# Side-chain changes in a minibinder against an outer membrane beta-barrel protein

The starting design is an 89-residue helical minibinder against an outer membrane protein beta-barrel domain-containing protein from unclassified Acidobacteriota. All structures and binding outcomes here are computed, not measured.

Target sequence: MNQKKAAGKSSLNQFGKLAFVILLFPAGLYAQKIPPTEIYGGFSDFRLKDCCQHVSLWGWQAGASSFIYKNLAATADFGTQYKNVGDYTYKQYEFLFGPQVNIRREGFTGFGHVLFGAMHFNCGGLPACLSNTGPMLGFGGGIDVPLLPTSSRVALRLPQIDWLATRLDGTWHADNLRVALGVVYKLGAR

Starting design: DLARDYPDPVDAAAVTAIHFAANLSAEALSFYALILKRRGMLRRLRERLERLSGPERERLREAVEVLEVAAEGDPERVEALRAEVRRRR

Here is the predicted structure of the unmutated complex.
Amino acid sequence: MNQKKAAGKSSLNQFGKLAFVILLFPAGLYAQKIPPTEIYGGFSDFRLKDCCQHVSLWGWQAGASSFIYKNLAATADFGTQYKNVGDYTYKQYEFLFGPQVNIRREGFTGFGHVLFGAMHFNCGGLPACLSNTGPMLGFGGGIDVPLLPTSSRVALRLPQIDWLATRLDGTWHADNLRVALGVVYKLGAR
Amino acid sequence: DLARDYPDPVDAAAVTAIHFAANLSAEALSFYALILKRRGMLRRLRERLERLSGPERERLREAVEVLEVAAEGDPERVEALRAEVRRRR
Repeated sequence: MNQKKAAGKSSLNQFGKLAFVILLFPAGLYAQKIPPTEIYGGFSDFRLKDCCQHVSLWGWQAGASSFIYKNLAATADFGTQYKNVGDYTYKQYEFLFGPQVNIRREGFTGFGHVLFGAMHFNCGGLPACLSNTGPMLGFGGGIDVPLLPTSSRVALRLPQIDWLATRLDGTWHADNLRVALGVVYKLGAR
Repeated sequence: DLARDYPDPVDAAAVTAIHFAANLSAEALSFYALILKRRGMLRRLRERLERLSGPERERLREAVEVLEVAAEGDPERVEALRAEVRRRR
């Protein structure tokens, strides 16, 4: 706690009371002005496309959206997918952040987002394969459907679809599609 | 596992990849080759070939050929090339 931080002794007493009130009341005011936080998690399918073949890696995806202004949110999104190759396991990870906008309707919520960050892949000992990290960006969205017909804290995400581009070894690969199915949990009262 | 006999990581990886790839199913080989292709490792291996001589160059060339064909996702071409490589040894 920064109570020892002084602005002056007489000012400290007044600012101390004001700082205490400010610290307590901004939490209340901030809660009143900040929309609820939503967290989500579920199954993830990352589809790599190259000229002549499609490859799918399965795994998990999770994240959180904090609504800063009504339906505008800051979103953090994390994905991991893997595939066994012989006795080795190739793993990849996406660490993405960005703005999200929700469009709330009766019976469902649509959302769209622009995400940027990084992708890390771990070759897991695969020969001639070196693990590395590269930038990633993209856009996507999805549909959340309430689990119950009334005001529910739980919704099903069916689906989230992200078009993603990543730069690996000096070349951008823009033919990546990530699909998620999962559950959204809404934190706090509306 | 001959990777310890080759201190250059590219050479060690190529030798190990030849041994590893020979035992993969066509589906697994195609995924492996695609991942290597997206990293430019196939390009690097090919460029390394330009600088090598002797039997290591031939083994590396064969491994890259198999991997390049596998990255295209055509199992018949992969199996035909595998058979040809075995006949060359």

Binder helix 2 supplies most of the interface. Its F31 rests on target strand residues V55, L57, K83, V85 and Y90, while its Y32 meets a target loop at L126 and P127. From helix 1, F20 touches both regions. Each mutant is compared with the parent sequence, the best design so far.

## G to T at position 73

Binder G73, in a loop, only grazes target Q53. The change appears to have no effect on predicted binding, and the parent sequence stays. Threonine grazes the same residue and seems to add little, although binder E27 gains a salt bridge to target K83.

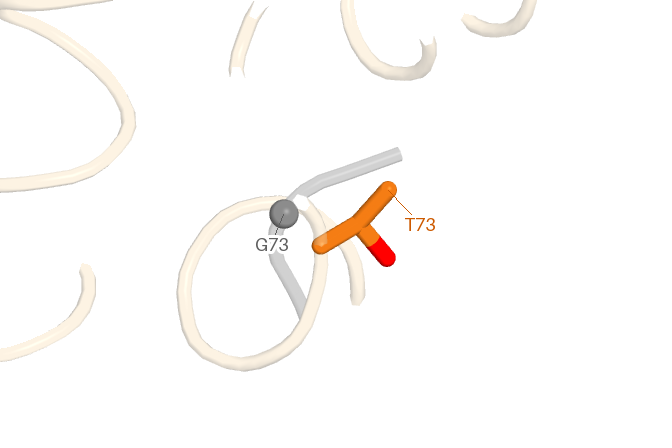
G to T at position 73, old residue gray and new orange, with no target residue (otherwise blue) close enough to draw. Throughout, dashed lines are the polar contacts of just the one model drawn; the description keeps to bonds found in a majority of the models.

## E to M at position 27

Binder E27, on helix 2, has no steady target contact. Following the change, the binder is predicted to bind far less tightly, and glutamate stays. The mutant cannot be placed reliably on the target. Losing a negative charge near target K83 may matter.

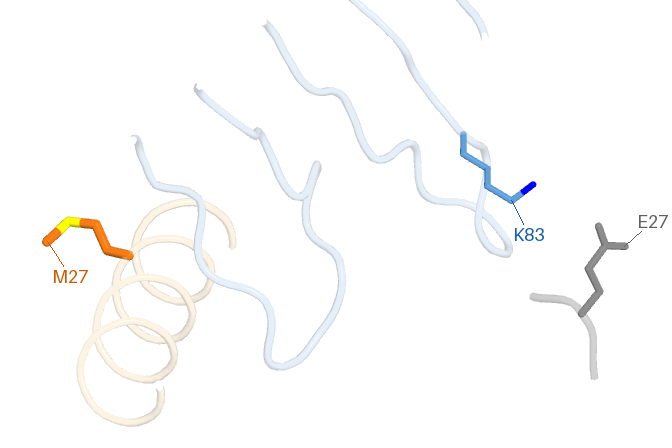
E to M at position 27, overlaid on the parent's pose beside target K83.

## R to T at position 39

Binder R39, on helix 2, hydrogen-bonds to target Y90 and leans on target F121. Predicted affinity increases, and T39 is carried forward. Threonine keeps only the F121 contact, while binder M41 gains target A128 and binder L34 and R38 lose some contact. A compact, uncharged residue may fit better beside the aromatic ring.

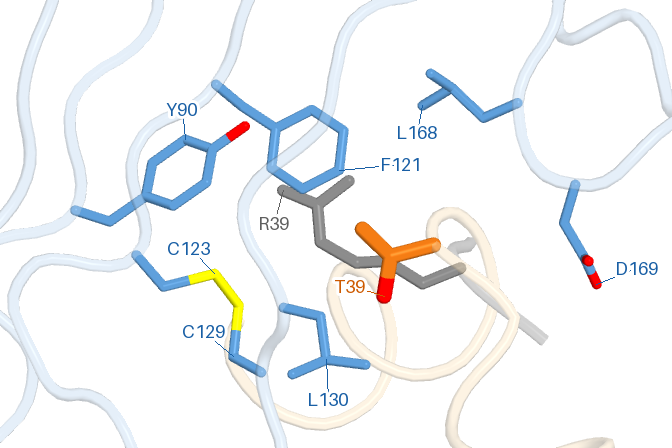
R to T at position 39, with target residues including Y90 and F121.

## K to R at position 37

Binder K37, on helix 2, has no steady partner in this parent sequence. Arginine produces roughly equivalent predicted binding and is not kept. It forms a salt bridge with target D50, which apparently brings no net benefit.

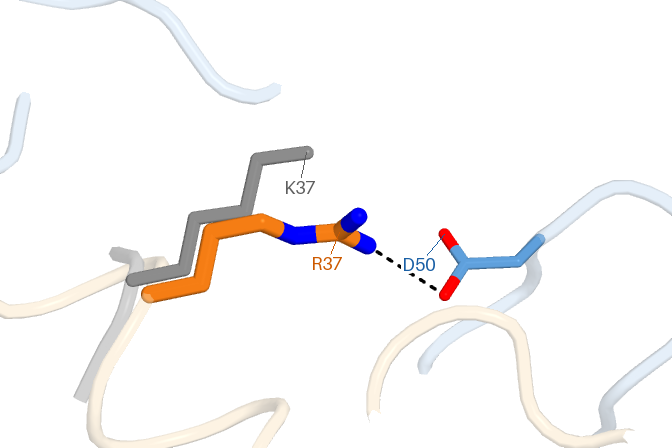
K to R at position 37, beside target D50.

## G to A at position 40

Binder G40, in the loop after helix 2, brushes target D169. Alanine appears to impair predicted binding and is dropped. It makes no steady contact, and binder R43 loses its salt bridge to D169, though binder L34 and R38 regain contacts. Glycine may permit a turn that positions helix 3.

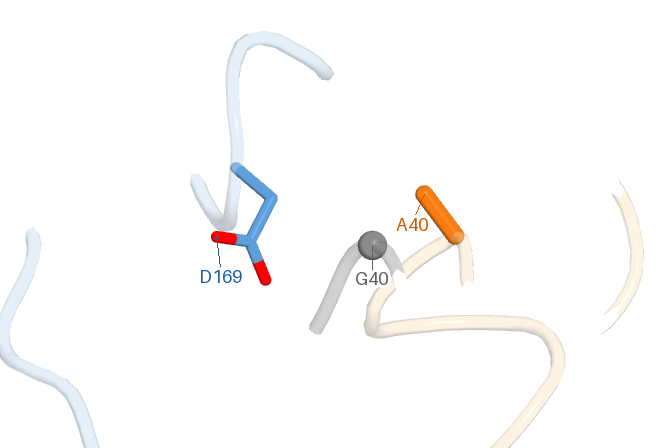
G to A at position 40, beside target D169.

## Y to F at position 32

Binder Y32 lies against target L126 and P127 and hydrogen-bonds to the P127 backbone. Following the change, the binder is expected to bind much less tightly, so tyrosine stays. No reliable bound arrangement emerges. Since phenylalanine lacks only the hydroxyl, that hydrogen bond is probably an anchor.

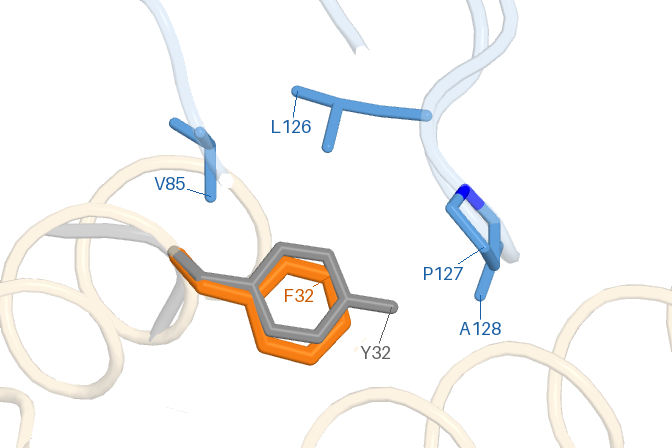
Y to F at position 32, overlaid on the parent's pose near target V85, L126, P127 and A128.

## R to S at position 38

Binder R38, on helix 2, touches target L48 and H173 and hydrogen-bonds to target N176. Computed affinity decreases, and arginine is retained. Serine only skims target L168, D169 and H173, and is probably too short to replace those interactions.

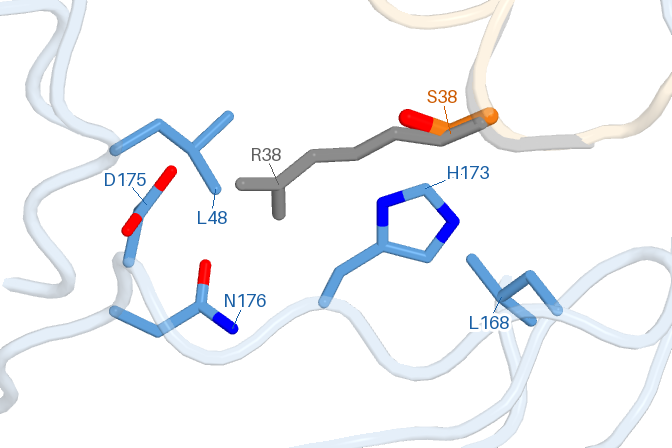
R to S at position 38, with target residues including L48, H173 and N176.

## F to Y at position 31

Binder F31 covers target V55, L57, K83, V85 and Y90. Tyrosine produces looser predicted binding and is set aside. It keeps only V55 and K83, and binder L24 loses target V85. This largely nonpolar patch probably accommodates a hydroxyl poorly.

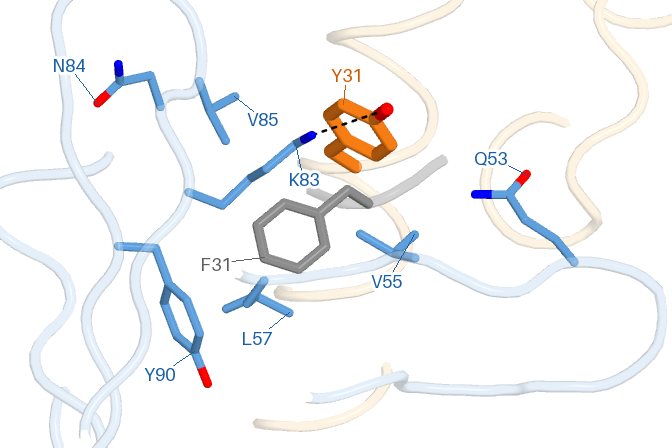
F to Y at position 31, with target residues including V55, L57, K83, V85 and Y90.

## A to V at position 71

Binder A71, on helix 4, lightly touches target D50. The change appears to improve predicted binding, and V71 joins the parent sequence. It makes a backbone hydrogen bond to target Q53. Binder L24 gains target G86 and binder E27 pairs with target K83, while some packing on target P127 and A128 disappears. Valine may act by shifting how the binder sits.

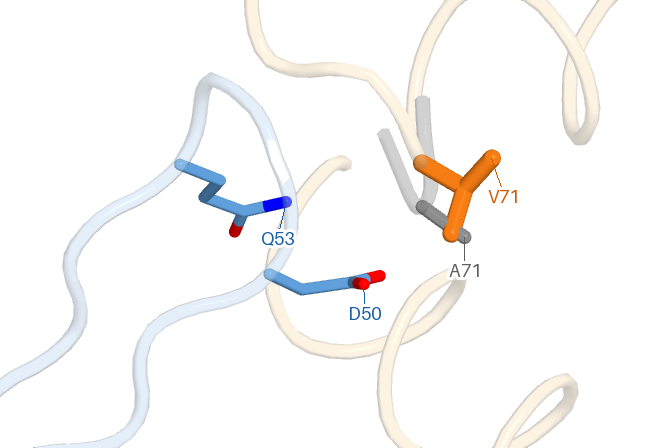
A to V at position 71, beside target D50 and Q53.

## L to F at position 34

Binder L34, on helix 2, contacts target L48, D50 and V55. The mutant is predicted to bind about as tightly as the parent sequence, so leucine stays. The ring adds target K49 and Q53, but binder E27 and K37 lose their salt bridges. Gains and losses may cancel.

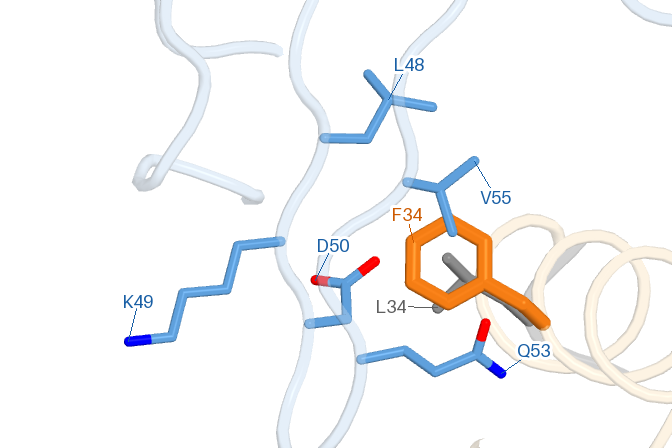
L to F at position 34, among target L48, K49, D50, Q53 and V55.

## L to V at position 67

Binder L67, on helix 4, makes no lasting target contact. Modelled affinity decreases, and the change is dropped. Valine makes none either, while packing elsewhere shifts from target G86 toward target P127 and A128. The cost is probably indirect, perhaps through the binder's own core.

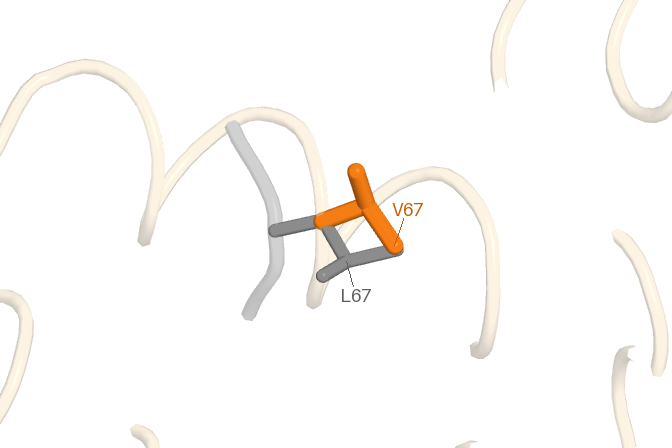
L to V at position 67, with no target residue near enough to draw.

## E to F at position 72

Binder E72, on helix 4, grazes target C52 and Q53. Phenylalanine produces tighter predicted binding and is carried forward. It only brushes target C51 and C52, so direct contact explains little. Binder G73 gains a backbone hydrogen bond to target Q53, suggesting that the ring helps position the neighbouring loop.

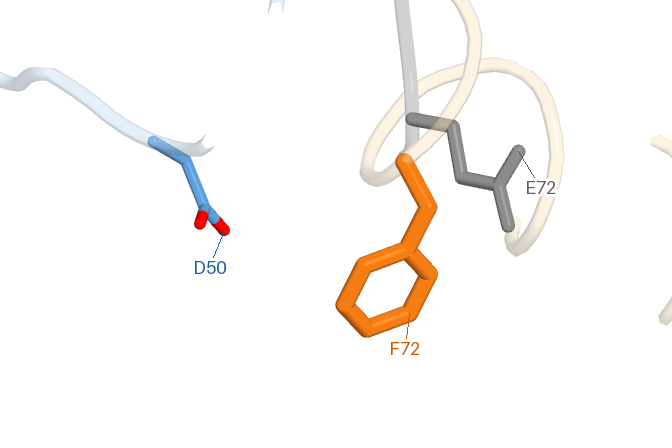
E to F at position 72, near target D50.

## L to F at position 34, with F72 present

Binder L34 now rests on target L48 and D50. The change appears to impair predicted binding severely and is discarded. The ring reaches the same target residues as in the earlier F34 mutant, and binder R38 gains target L168. These contacts do not explain the drop.

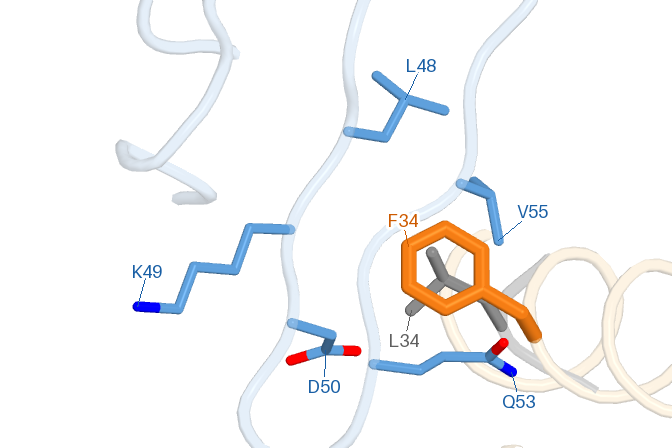
L to F at position 34, with target L48, K49, D50, Q53 and V55.

## K to R at position 37, with V71 and F72 present

Binder K37 now forms a salt bridge with target D50. Following the change, the binder is expected to bind less tightly, and lysine stays. Arginine preserves the bridge, but despite gains elsewhere, binder E27 loses target K83 and binder L24 loses target G86. The bulkier group may nudge the binder away from them.

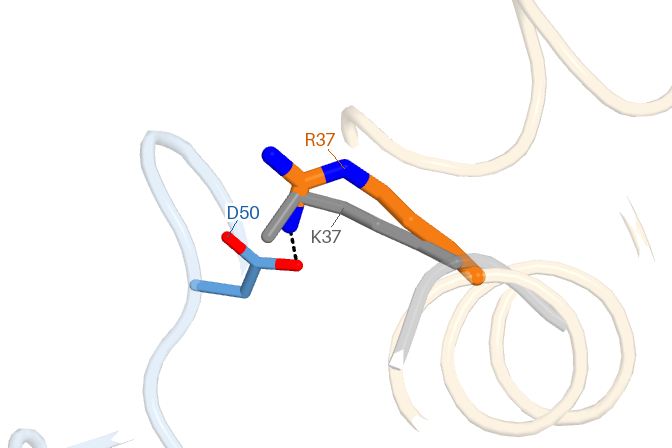
K to R at position 37, next to target D50.

## F to W at position 20

Binder F20 sits against target V85, Y88 and L126. Predicted affinity decreases sharply, so phenylalanine remains. Tryptophan keeps these partners and adds target P127, but binder L24 loses target G86 and binder G73 loses its hydrogen bond. The larger ring may disturb the fit elsewhere.

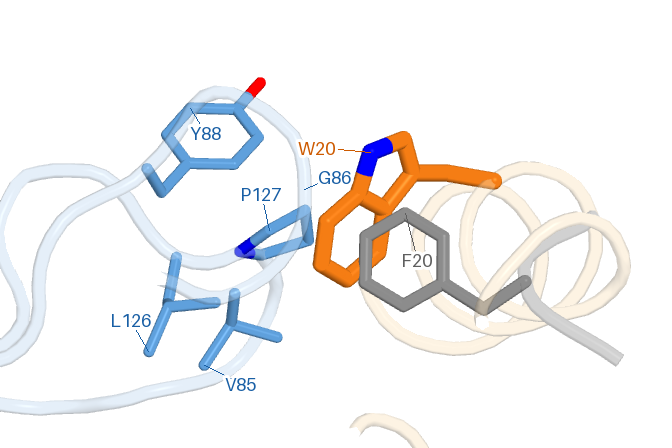
F to W at position 20, with the parent overlaid on the new pose near target V85, G86, Y88, L126 and P127.

## F to V at position 31

Binder F31 still spans target V55, L57, K83, V85 and Y90. Valine produces looser computed binding and is not adopted. It no longer reaches L57 or Y90, and binder L24 loses target V85 and G86. Together with the tyrosine mutant, this suggests the patch needs both size and nonpolar character.

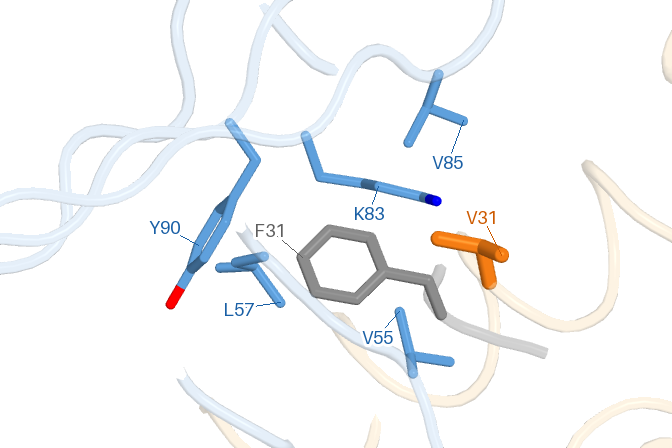
F to V at position 31, among target V55, L57, K83, V85 and Y90.

## F to V at position 72

Binder F72 only skims target C51 and C52. Valine appears to impair predicted binding greatly, and phenylalanine stays. V72 packs against C52, yet binder L24 loses target G86 and binder E27 loses target K83. The benefit of F72 may therefore depend on its size or shape more than on hydrophobicity alone.

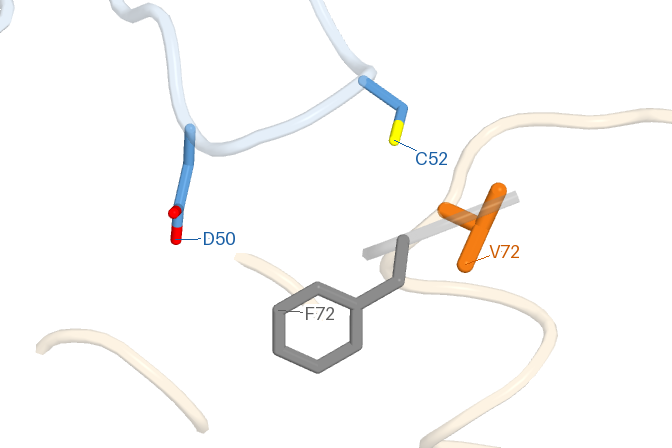
F to V at position 72, beside target D50 and C52.

## The final design and what the target favors

The best design combines R to T at position 39, A to V at position 71 and E to F at position 72. It is predicted to bind far better than the start, with a confidently modelled interface.

Final design: DLARDYPDPVDAAAVTAIHFAANLSAEALSFYALILKRTGMLRRLRERLERLSGPERERLREAVEVLEVAVFGDPERVEALRAEVRRRR

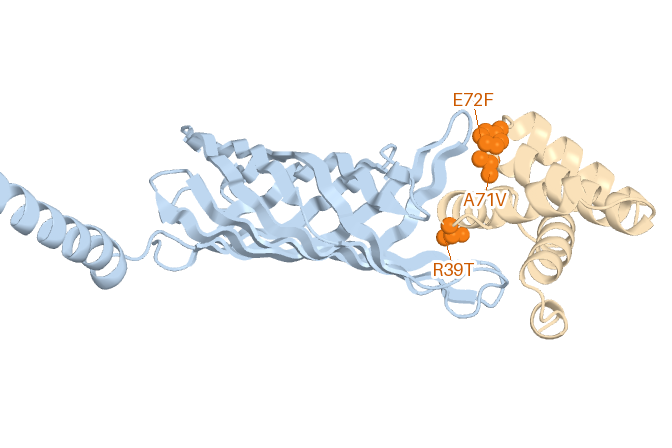
The final complex, with the target pale blue, the binder pale orange and side chains that differ from the start as orange spheres.

The predictions favor an aromatic centre on the binder: F31 on the target's nonpolar strand patch, F20 against target V85, Y88 and L126, and Y32 with its hydroxyl available to the target P127 backbone. Around it, they favor binder E27 near target K83, binder K37 near target D50, the long binder R38 reaching target N176, and the compact binder T39 beside target F121. Binder G40, L67, V71 and F72 seem to help mainly by positioning other residues.

They disfavor a smaller or more polar residue at binder position 31, a larger ring at 20, loss of the hydroxyl at 32, methionine at 27 and a short side chain at 38. Extra bulk at 34 or 37 is neutral at best and can hurt in a different parent sequence. Added contacts alone do not ensure tighter predicted binding.